Mutating a nanobody against a Hyphomicrobiales aldolase

The binder covers a mostly helical surface on an aldolase from Hyphomicrobiales, along with a short stretch of loop. Glutamates, arginines and lysines lie there among alanines, valines and a phenylalanine, so the site offers both charged and nonpolar ground.

The target sequence, which may be one domain of the protein, is: MSTFDKREDTFEKTFVHEEELQFRAEARRNKLLGLWAAEKLGKSPEQARIYANDLVAAETAANASQIVLERVIKDFQAAGVDQSEHQVRRMMDELLATATAEIKAGK

The starting nanobody, 117 residues long, is: QVQLQESGGGLVQAGGSLRLSCKASGIIVRFDLMTWYRQAPGKERELVALIRRDGTTATVDSVKGRFTISRDNVQNTVYLEMNNLKPEDTAVYYCNAFDVGLELDYWGQGTQVTVSS

The predicted pose of the binder on its target:
Amino acid sequence: MSTFDKREDTFEKTFVHEEELQFRAEARRNKLLGLWAAEKLGKSPEQARIYANDLVAAETAANASQIVLERVIKDFQAAGVDQSEHQVRRMMDELLATATAEIKAGK
Amino acid sequence: QVQLQESGGGLVQAGGSLRLSCKASGIIVRFDLMTWYRQAPGKERELVALIRRDGTTATVDSVKGRFTISRDNVQNTVYLEMNNLKPEDTAVYYCNAFDVGLELDYWGQGTQVTVSS
């Protein structure tokens, strides 16, 4: 009873803390991705901020990372930016890892 | 300026119920993640429950089935229904709201919940 109960409590607390961390990390990842994509699109600093904020604001639920990816890909294709879907996915993964580390470090 | 104000705390006997409210006021607030925390004397602050803007919730196991988090996006208010209260639920309860666009946290000043046995 004791060992399993402690494990279940630890798992649940870890799960809820992971939910909070994941939410914060995904939001930061999407802002960072928006700034990176805006640079590739040739936007001014003000336009880049607006673009990134629109990406973050559009995220509401599950599958948000797919929605953000598809929007960036569509914008790149329309502007003739030479970035493939695989390159954008790699950047998203890298930025998520960066955002997660920053949040854990209190940044 | 965004401000959070908790209310609904108080003294209640074990087995009783309380409903906490956290009302957000100020210039346009969206709050993509709202969280209840609590801190008992001499202990670290701990997460109790969270709710996303879309209504998705998560609740720690120690209060699951007894506490329910909900939100009213029209009134910019989040609630914590606390049922079957136990002395170990005694703490100051804090509300946190997170704005994804600004990446800023807003904290209330807390409301005391005291459960006597």
């Amino acid at each position: 009873m004791s060992t399993f109960d402690k494990r279940e409590d630890t798992f649940e607390k870890t799960f809820v803390h992971e939910e909070e961390l994941q939410f914060r990390a995904e939001a930061r990842r999407n802002k960072l991705l928006g700034l990176w994509a805006a640079e590739k699109l040739g936007k001014s600093p003000e336009q880049a901020r607006i673009y990134a904020n629109d990406l973050v604001a559009a995220e509401t639920a599950a599958n948000a990372s797919q929605i953000v990816l598809e929007r960036v890909i569509k914008d790149f294709q329309a502007a003739g930016v030479d970035q493939s879907e695989h390159q954008v996915r790699r950047m998203m993964d890298e930025l998520l890892a960066t955002a997660t580390a920053e949040i854990k470090a209190g940044k | 300026q965004v401000q959070l104000q908790e209310s609904g705390g108080g003294l209640v006997q074990a087995g009783g119920s309380l409903r906490l409210s956290c009302k957000a006021s100020g210039i346009i607030v969206r709050f993509d993640l709202m969280t209840w925390y609590r801190q008992a004397p001499g202990k670290e602050r701990e997460l109790v429950a969270l709710i996303r803007r879309d209504g998705t919730t998560a609740t720690v196991d120690s209060v699951k089935g007894r506490f329910t988090i909900s939100r009213d996006n029209v009134q910019n208010t989040v609630y914590l229904e606390m049922n079957n209260l136990k002395p170990e639920d005694t703490a100051v309860y804090y509300c946190n709201a997170f704005d994804v666009g600004l990446e800023l946290d807003y904290w209330g000043q807390g409301t005391q919940v005291t459960v006597s046995s």

Numbering runs sequentially along each chain and follows no antibody scheme. Nothing here rests on measurement: the structures and the outcomes are all predictions. Each step mutates the parent, meaning the best design so far, and is compared with it.

1. Would the V100->A variant bind the target more weakly than the parent, or more strongly? More strongly, by the prediction. In CDR3, the valine rests against target F23, A27 and V56, whereas alanine only grazes A27 and V56. A gain despite less contact suggests that the branched valine is a little too bulky for this spot. A100 is carried forward.

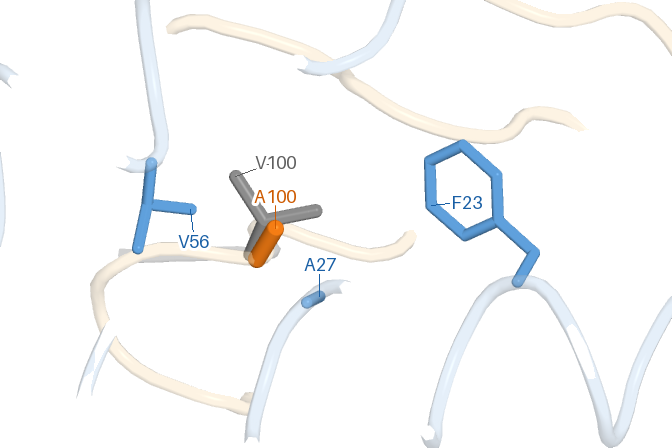
The V100->A site, with the old side chain in gray, the new one in orange and target F23, A27 and V56 in blue. The close-ups each come from a single predicted structure, whose polar contacts are dashed; the text follows the consensus of the predictions, so the two can differ.

2. Is the D32->K variant a poorer binder than the parent? Yes, it is predicted to be poorer. The CDR1 aspartate lies against target F23 and T60. Lysine keeps F23, forms a salt bridge with target E59 and hydrogen-bonds to the backbone of V56. Binder R53 also gains a hydrogen bond to the target backbone at E59, while binder R30 loses its own at A57. The new bonds apparently fail to repay the rearrangement, and D32 stays.

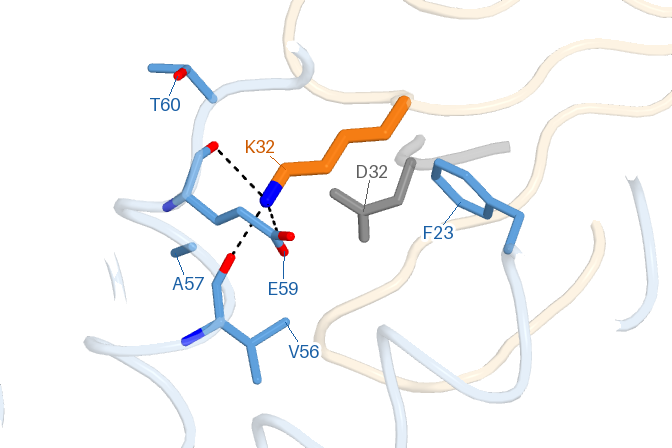
D32->K beside target F23, V56, A57, E59 and T60.

3. Would one expect the T59->L variant to bind less well than the parent? No, comparable binding is predicted. This CDR2 threonine only brushes target E12 and V16, and leucine brushes V16 alone. The position seems too peripheral for added nonpolar surface to matter, and the parent is unchanged.

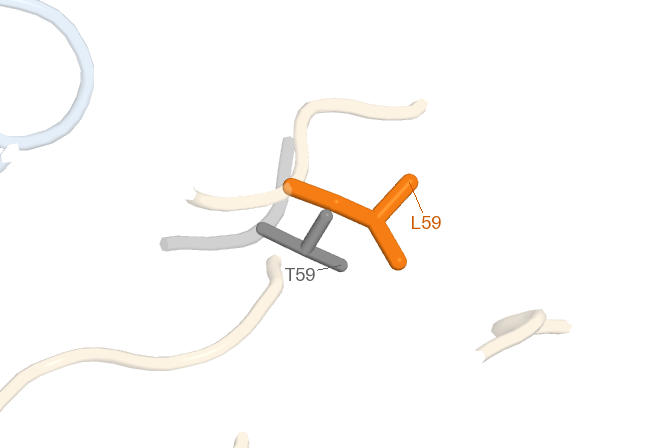
T59->L, with no target residue near enough to be drawn.

4. Could G101->A together with L104->E boost binding? Yes, the pair is predicted to boost it. In CDR3, alanine keeps the backbone hydrogen bond that glycine makes to target K31 and adds contact with target V56. Position 104 has no lasting contact as either leucine or glutamate. The new methyl group is a plausible cause, but this step cannot separate the two mutations. Both pass into the parent.

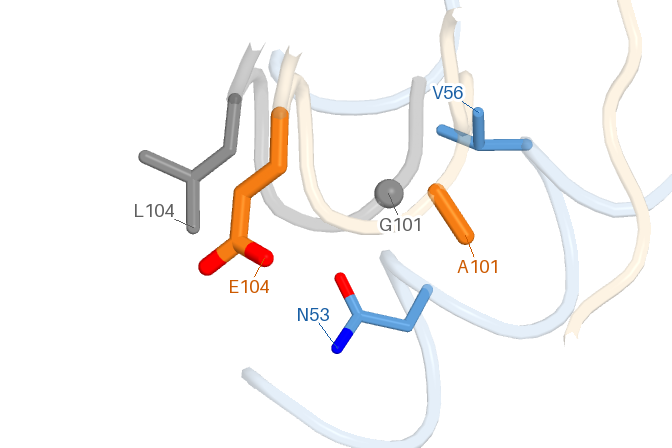
G101->A and L104->E, shown with target N53 and V56.

5. Is binding up, down or flat after L102->P? Flat, as modelled. The CDR3 leucine makes glancing contact with target K31, and proline does the same with target N53. Binder L50 loses its contact with target E19, at no evident cost. Neither side chain at 102 seems to contribute much, and leucine remains.

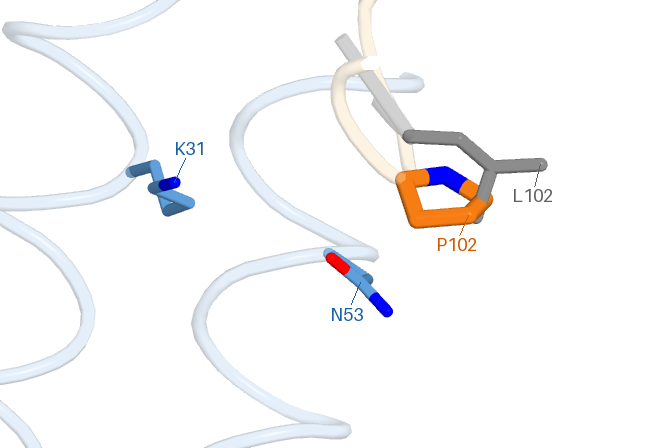
L102->P near target K31 and N53.

6. What does E103->R do to affinity? It lowers the predicted affinity. The CDR3 glutamate lies along target R28 and forms salt bridges with R28 and K31. Arginine still touches R28, and it reaches target E102 for a salt bridge and the target backbone at K107 for a hydrogen bond. However, it gives up the original bridges and puts a positive charge beside R28, which probably outweighs those gains. E103 is kept.

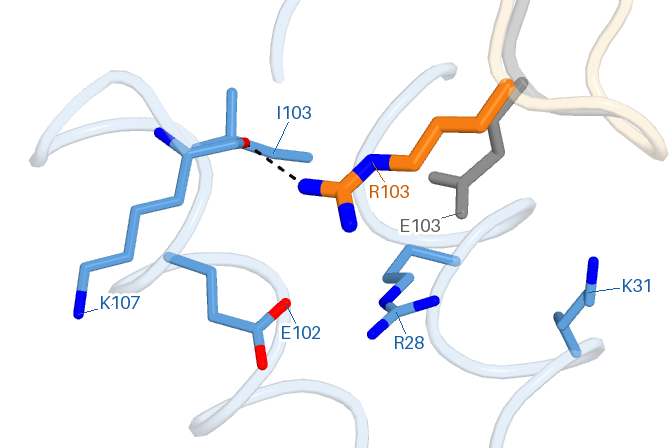
E103->R with target R28, K31, E102, I103 and K107.

7. Would a variant with L50->F and E103->M bind more weakly than the parent, or more strongly? More weakly, the prediction says. In CDR2, phenylalanine covers the same target residues as leucine: V16, E19 and E20. Methionine lies against target R28 and K31 but cannot form salt bridges. Elsewhere, binder L33 gains contact with target E20, and binder N96 hydrogen-bonds to target R24. Lost charge pairing would fit step 6, though the phenylalanine may share the blame. Neither mutation is kept.

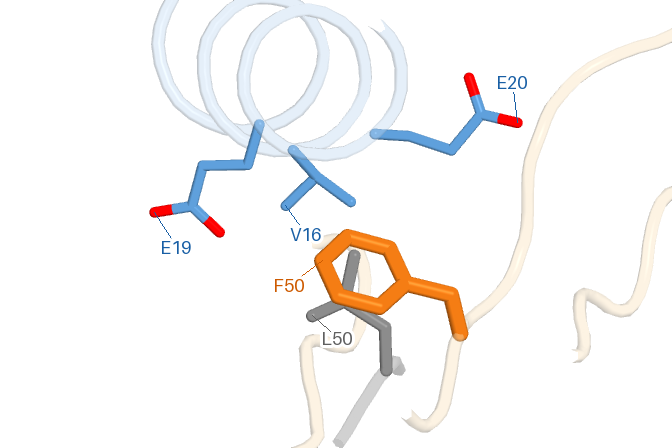
L50->F against target V16, E19 and E20.

8. Is the D54->Q variant a poorer binder than the parent? No, it is computed to be about equivalent. The CDR2 aspartate skims target T60 and A61, and the longer, neutral glutamine settles against A61. This closer contact with the target's loop brings no clear benefit, so D54 stays.

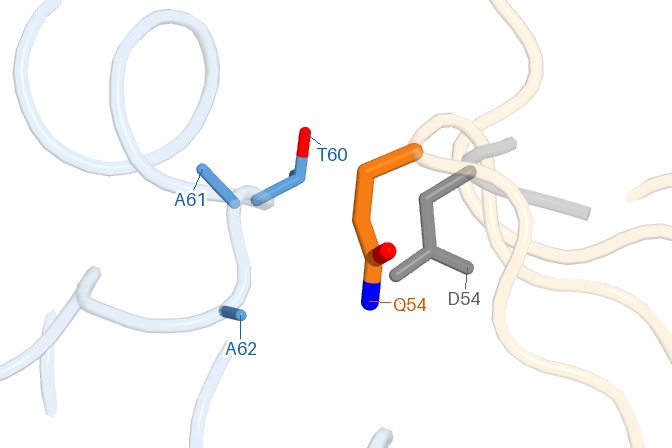
D54->Q beside target T60, A61 and A62.

9. Would one expect the A100->G variant to bind less well than the parent? Yes, weaker binding is expected. Alanine lightly touches target F23, A27 and V56, and glycine loses the touch on F23. Binder R52 gains a salt bridge with target E26, and binder D54 a hydrogen bond to the target backbone at A62, without making up the difference. Together with step 1, this suggests that a methyl group is about the right size here; glycine may also loosen the loop. A100 remains.

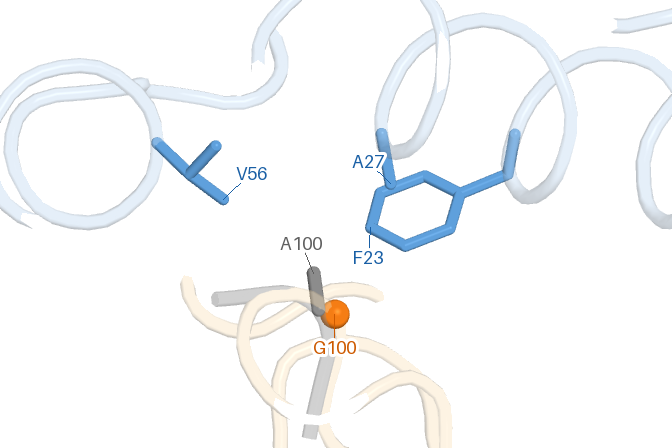
A100->G with target F23, A27 and V56.

10. Could T59->D strengthen binding? No, predicted binding stays level. Aspartate, like threonine, hardly reaches target V16, and binder A58 slips out of contact with that valine. With a nonpolar and an acidic replacement both making little difference, position 59 looks tolerant. The parent keeps threonine.

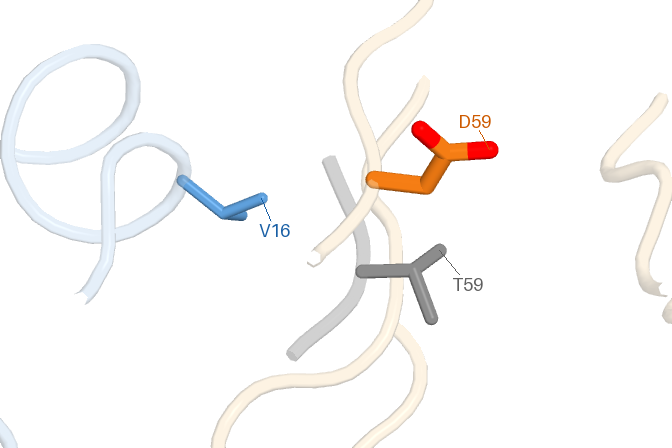
T59->D near target V16.

11. Is binding up, down or flat after L50->R and R52->Q? Far down, as modelled. In the parent, L50 spans target V16, E19 and E20, while R52 forms a salt bridge with E19 and leans on target F23. Afterwards R50 contacts only E19, and Q52 keeps F23 without the bridge. The binder shifts, and its A58 and V60 come away from target V16. Lost nonpolar cover and lost charge pairing could each contribute. Both mutations are dropped.

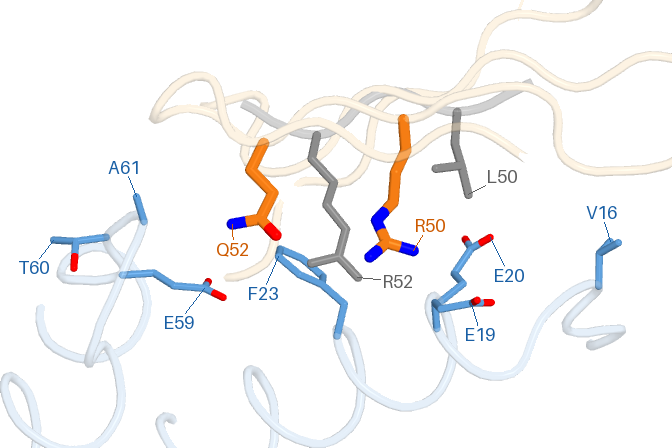
L50->R and R52->Q, with target residues including V16, E19, E20 and F23.

12. What does A101->Y do to affinity? It raises the computed affinity. The backbone hydrogen bond to target K31 survives, and in place of alanine's contact with V56, tyrosine lies against target K31, R49, A52 and N53. Binder R53 also gains a hydrogen bond to the target backbone at A57. A broad ring with a polar tip probably suits this patch, where lysine and arginine offer long carbon stems with charged ends. Y101 joins the parent.

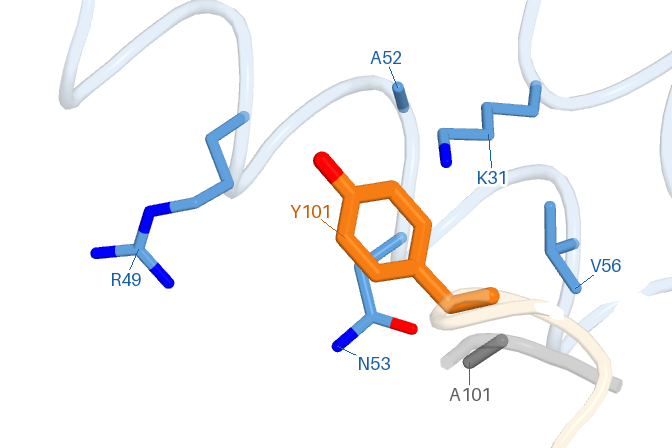
A101->Y among target K31, R49, A52, N53 and V56.

13. Would the R53->L variant bind more weakly than the parent, or more strongly? More weakly, by the prediction. The CDR2 arginine hydrogen-bonds to the backbone of target A57, while leucine rests on target T60 instead. Its side chain cannot donate a hydrogen bond, and the nonpolar contact seems a poor exchange. R53 is retained.

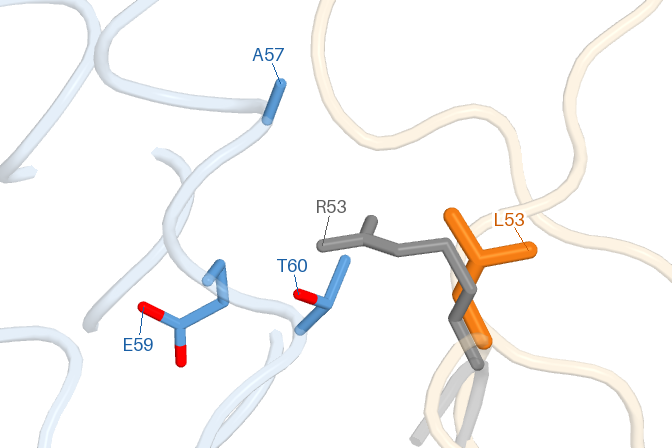
R53->L beside target A57, E59 and T60.

14. Is the Y101->G variant a poorer binder than the parent? Yes, it is predicted to be poorer. Glycine preserves the backbone hydrogen bond to target K31 but loses the ring's contacts with K31, R49, A52 and N53. The hydrogen bond to the target backbone at A57 passes from binder R53 to binder R30. This supports the inference that the tyrosine side chain itself helps, and it stays.

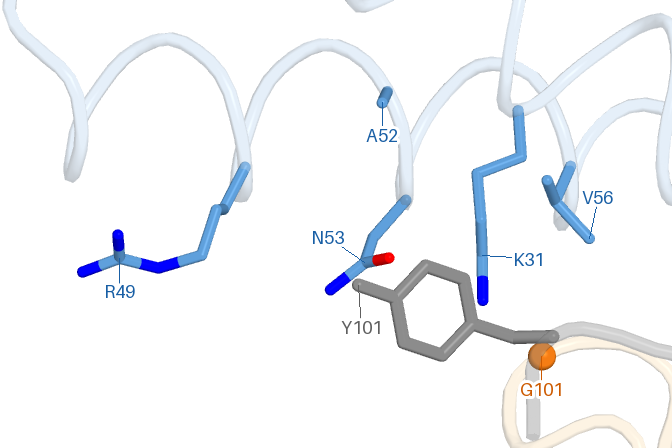
Y101->G with target K31, R49, A52, N53 and V56.

15. Would one expect the L33->P variant to bind less well than the parent? Yes, weaker binding is predicted. Both residues touch target F23 from CDR1, but with proline the binder sits differently. Its R30, D32 and L47 lose contact with target A57, F23 and E20 respectively, while its L50 gains F23. Proline's restricted backbone may distort the loop and displace its neighbours. L33 remains.

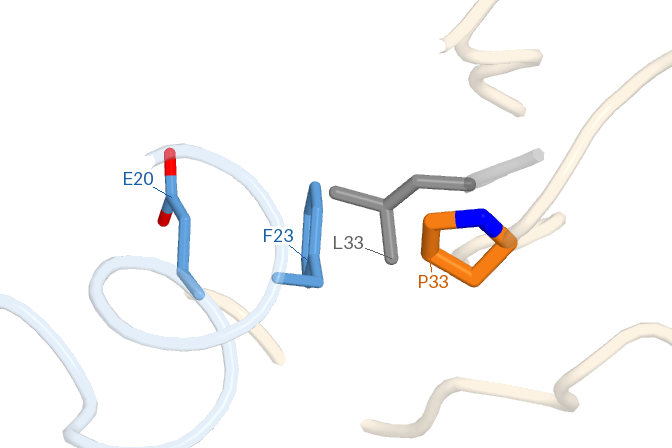
L33->P near target E20 and F23.

16. Could F98->G boost binding? No, predicted binding falls sharply. The CDR3 phenylalanine lies against target F23 and R24, an aromatic ring and an arginine that both make good partners for its own ring. With glycine, the binder cannot be placed reliably, so no new contacts can be described. F98 appears to be an anchor and is kept.

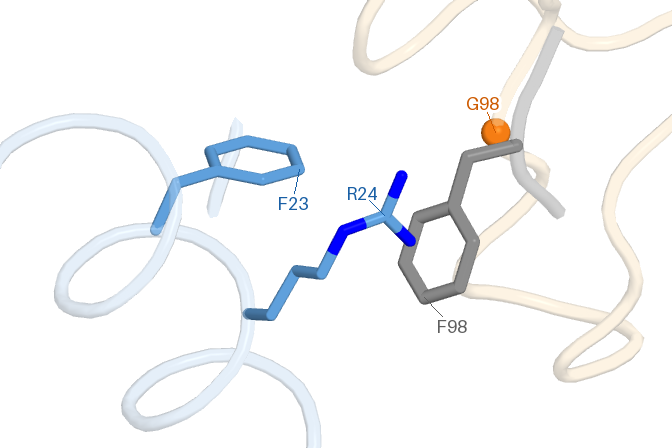
F98->G with target F23 and R24.

17. Is binding up, down or flat after D32->I? Far down, as computed. Aspartate sits against target F23, but isoleucine holds no consistent contact with the target. The binder moves, and its R53 replaces its R30 against target A57. Lying near an aromatic ring evidently does not make this a good place for a nonpolar residue; aspartate may instead help shape CDR1. The parent stands.

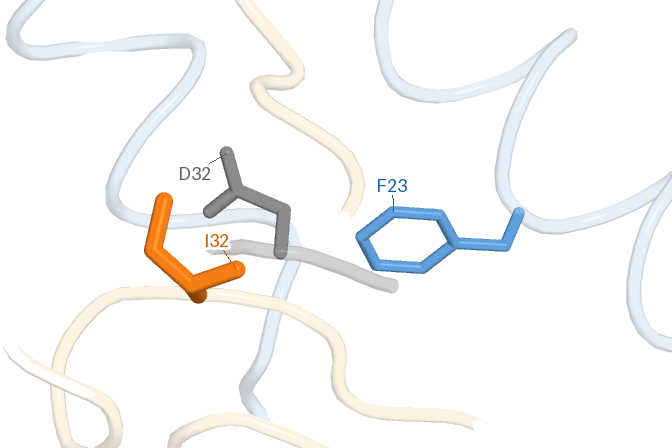
D32->I beside target F23.

18. What do D32->V and Y101->R together do to affinity? They greatly lower the predicted affinity. In the parent, D32 touches target F23, and Y101 covers target K31, R49, A52 and N53. The variant has no trustworthy placement, so its contacts cannot explain the result. Earlier replacements of D32 and of Y101 each fare worse alone, and either mutation could be responsible here. Neither is kept.

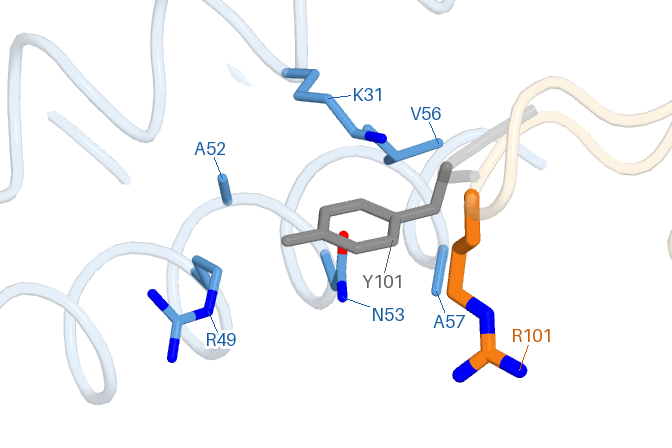
Y101->R with target K31, R49, A52, N53, V56 and A57.

The best design overall comes from step 12. It differs from the start by V100->A, G101->Y and L104->E, and it is predicted to bind far better, with a confidently modelled interface.

Its sequence is: QVQLQESGGGLVQAGGSLRLSCKASGIIVRFDLMTWYRQAPGKERELVALIRRDGTTATVDSVKGRFTISRDNVQNTVYLEMNNLKPEDTAVYYCNAFDAYLEEDYWGQGTQVTVSS

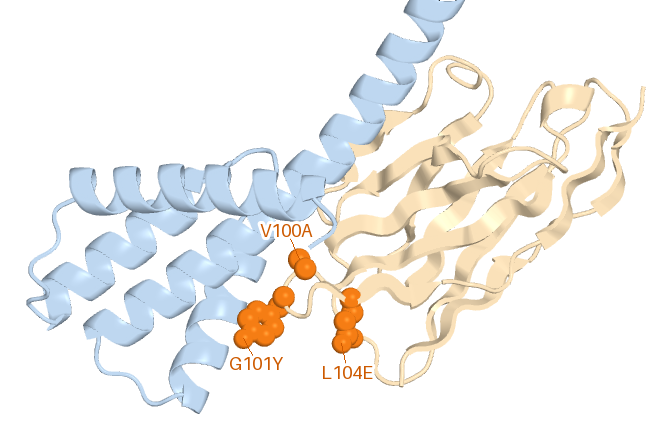
The whole final complex, with the target in pale blue, the binder in pale orange and the side chains that differ from the start as orange spheres.

What does this target want from a binder? In CDR3, the predictions favor an aromatic ring at 98 against target F23 and R24, a small alanine at 100, and a tyrosine at 101 across target K31, R49, A52 and N53. They also favor a negative charge at 103, facing target R28 and K31. In CDR1 and CDR2, they favor keeping D32 and L33 beside target F23, and R53 as a hydrogen-bond donor to the target backbone. Binder L50 and R52 are best kept too, though they are tested only in double mutants. Binder Y37 and D105 pair with target E20 and R24 respectively, but their importance is untested.

Binder positions 54, 59 and 102 tolerate the replacements tried without benefiting from them. The predictions argue against glycine at 98, 100 or 101, proline at 33, leucine at 53, a positive charge at 103, and lysine or isoleucine at 32. They also caution against judging a mutation by its new contacts alone, since several variants gain hydrogen bonds or salt bridges and still fare worse.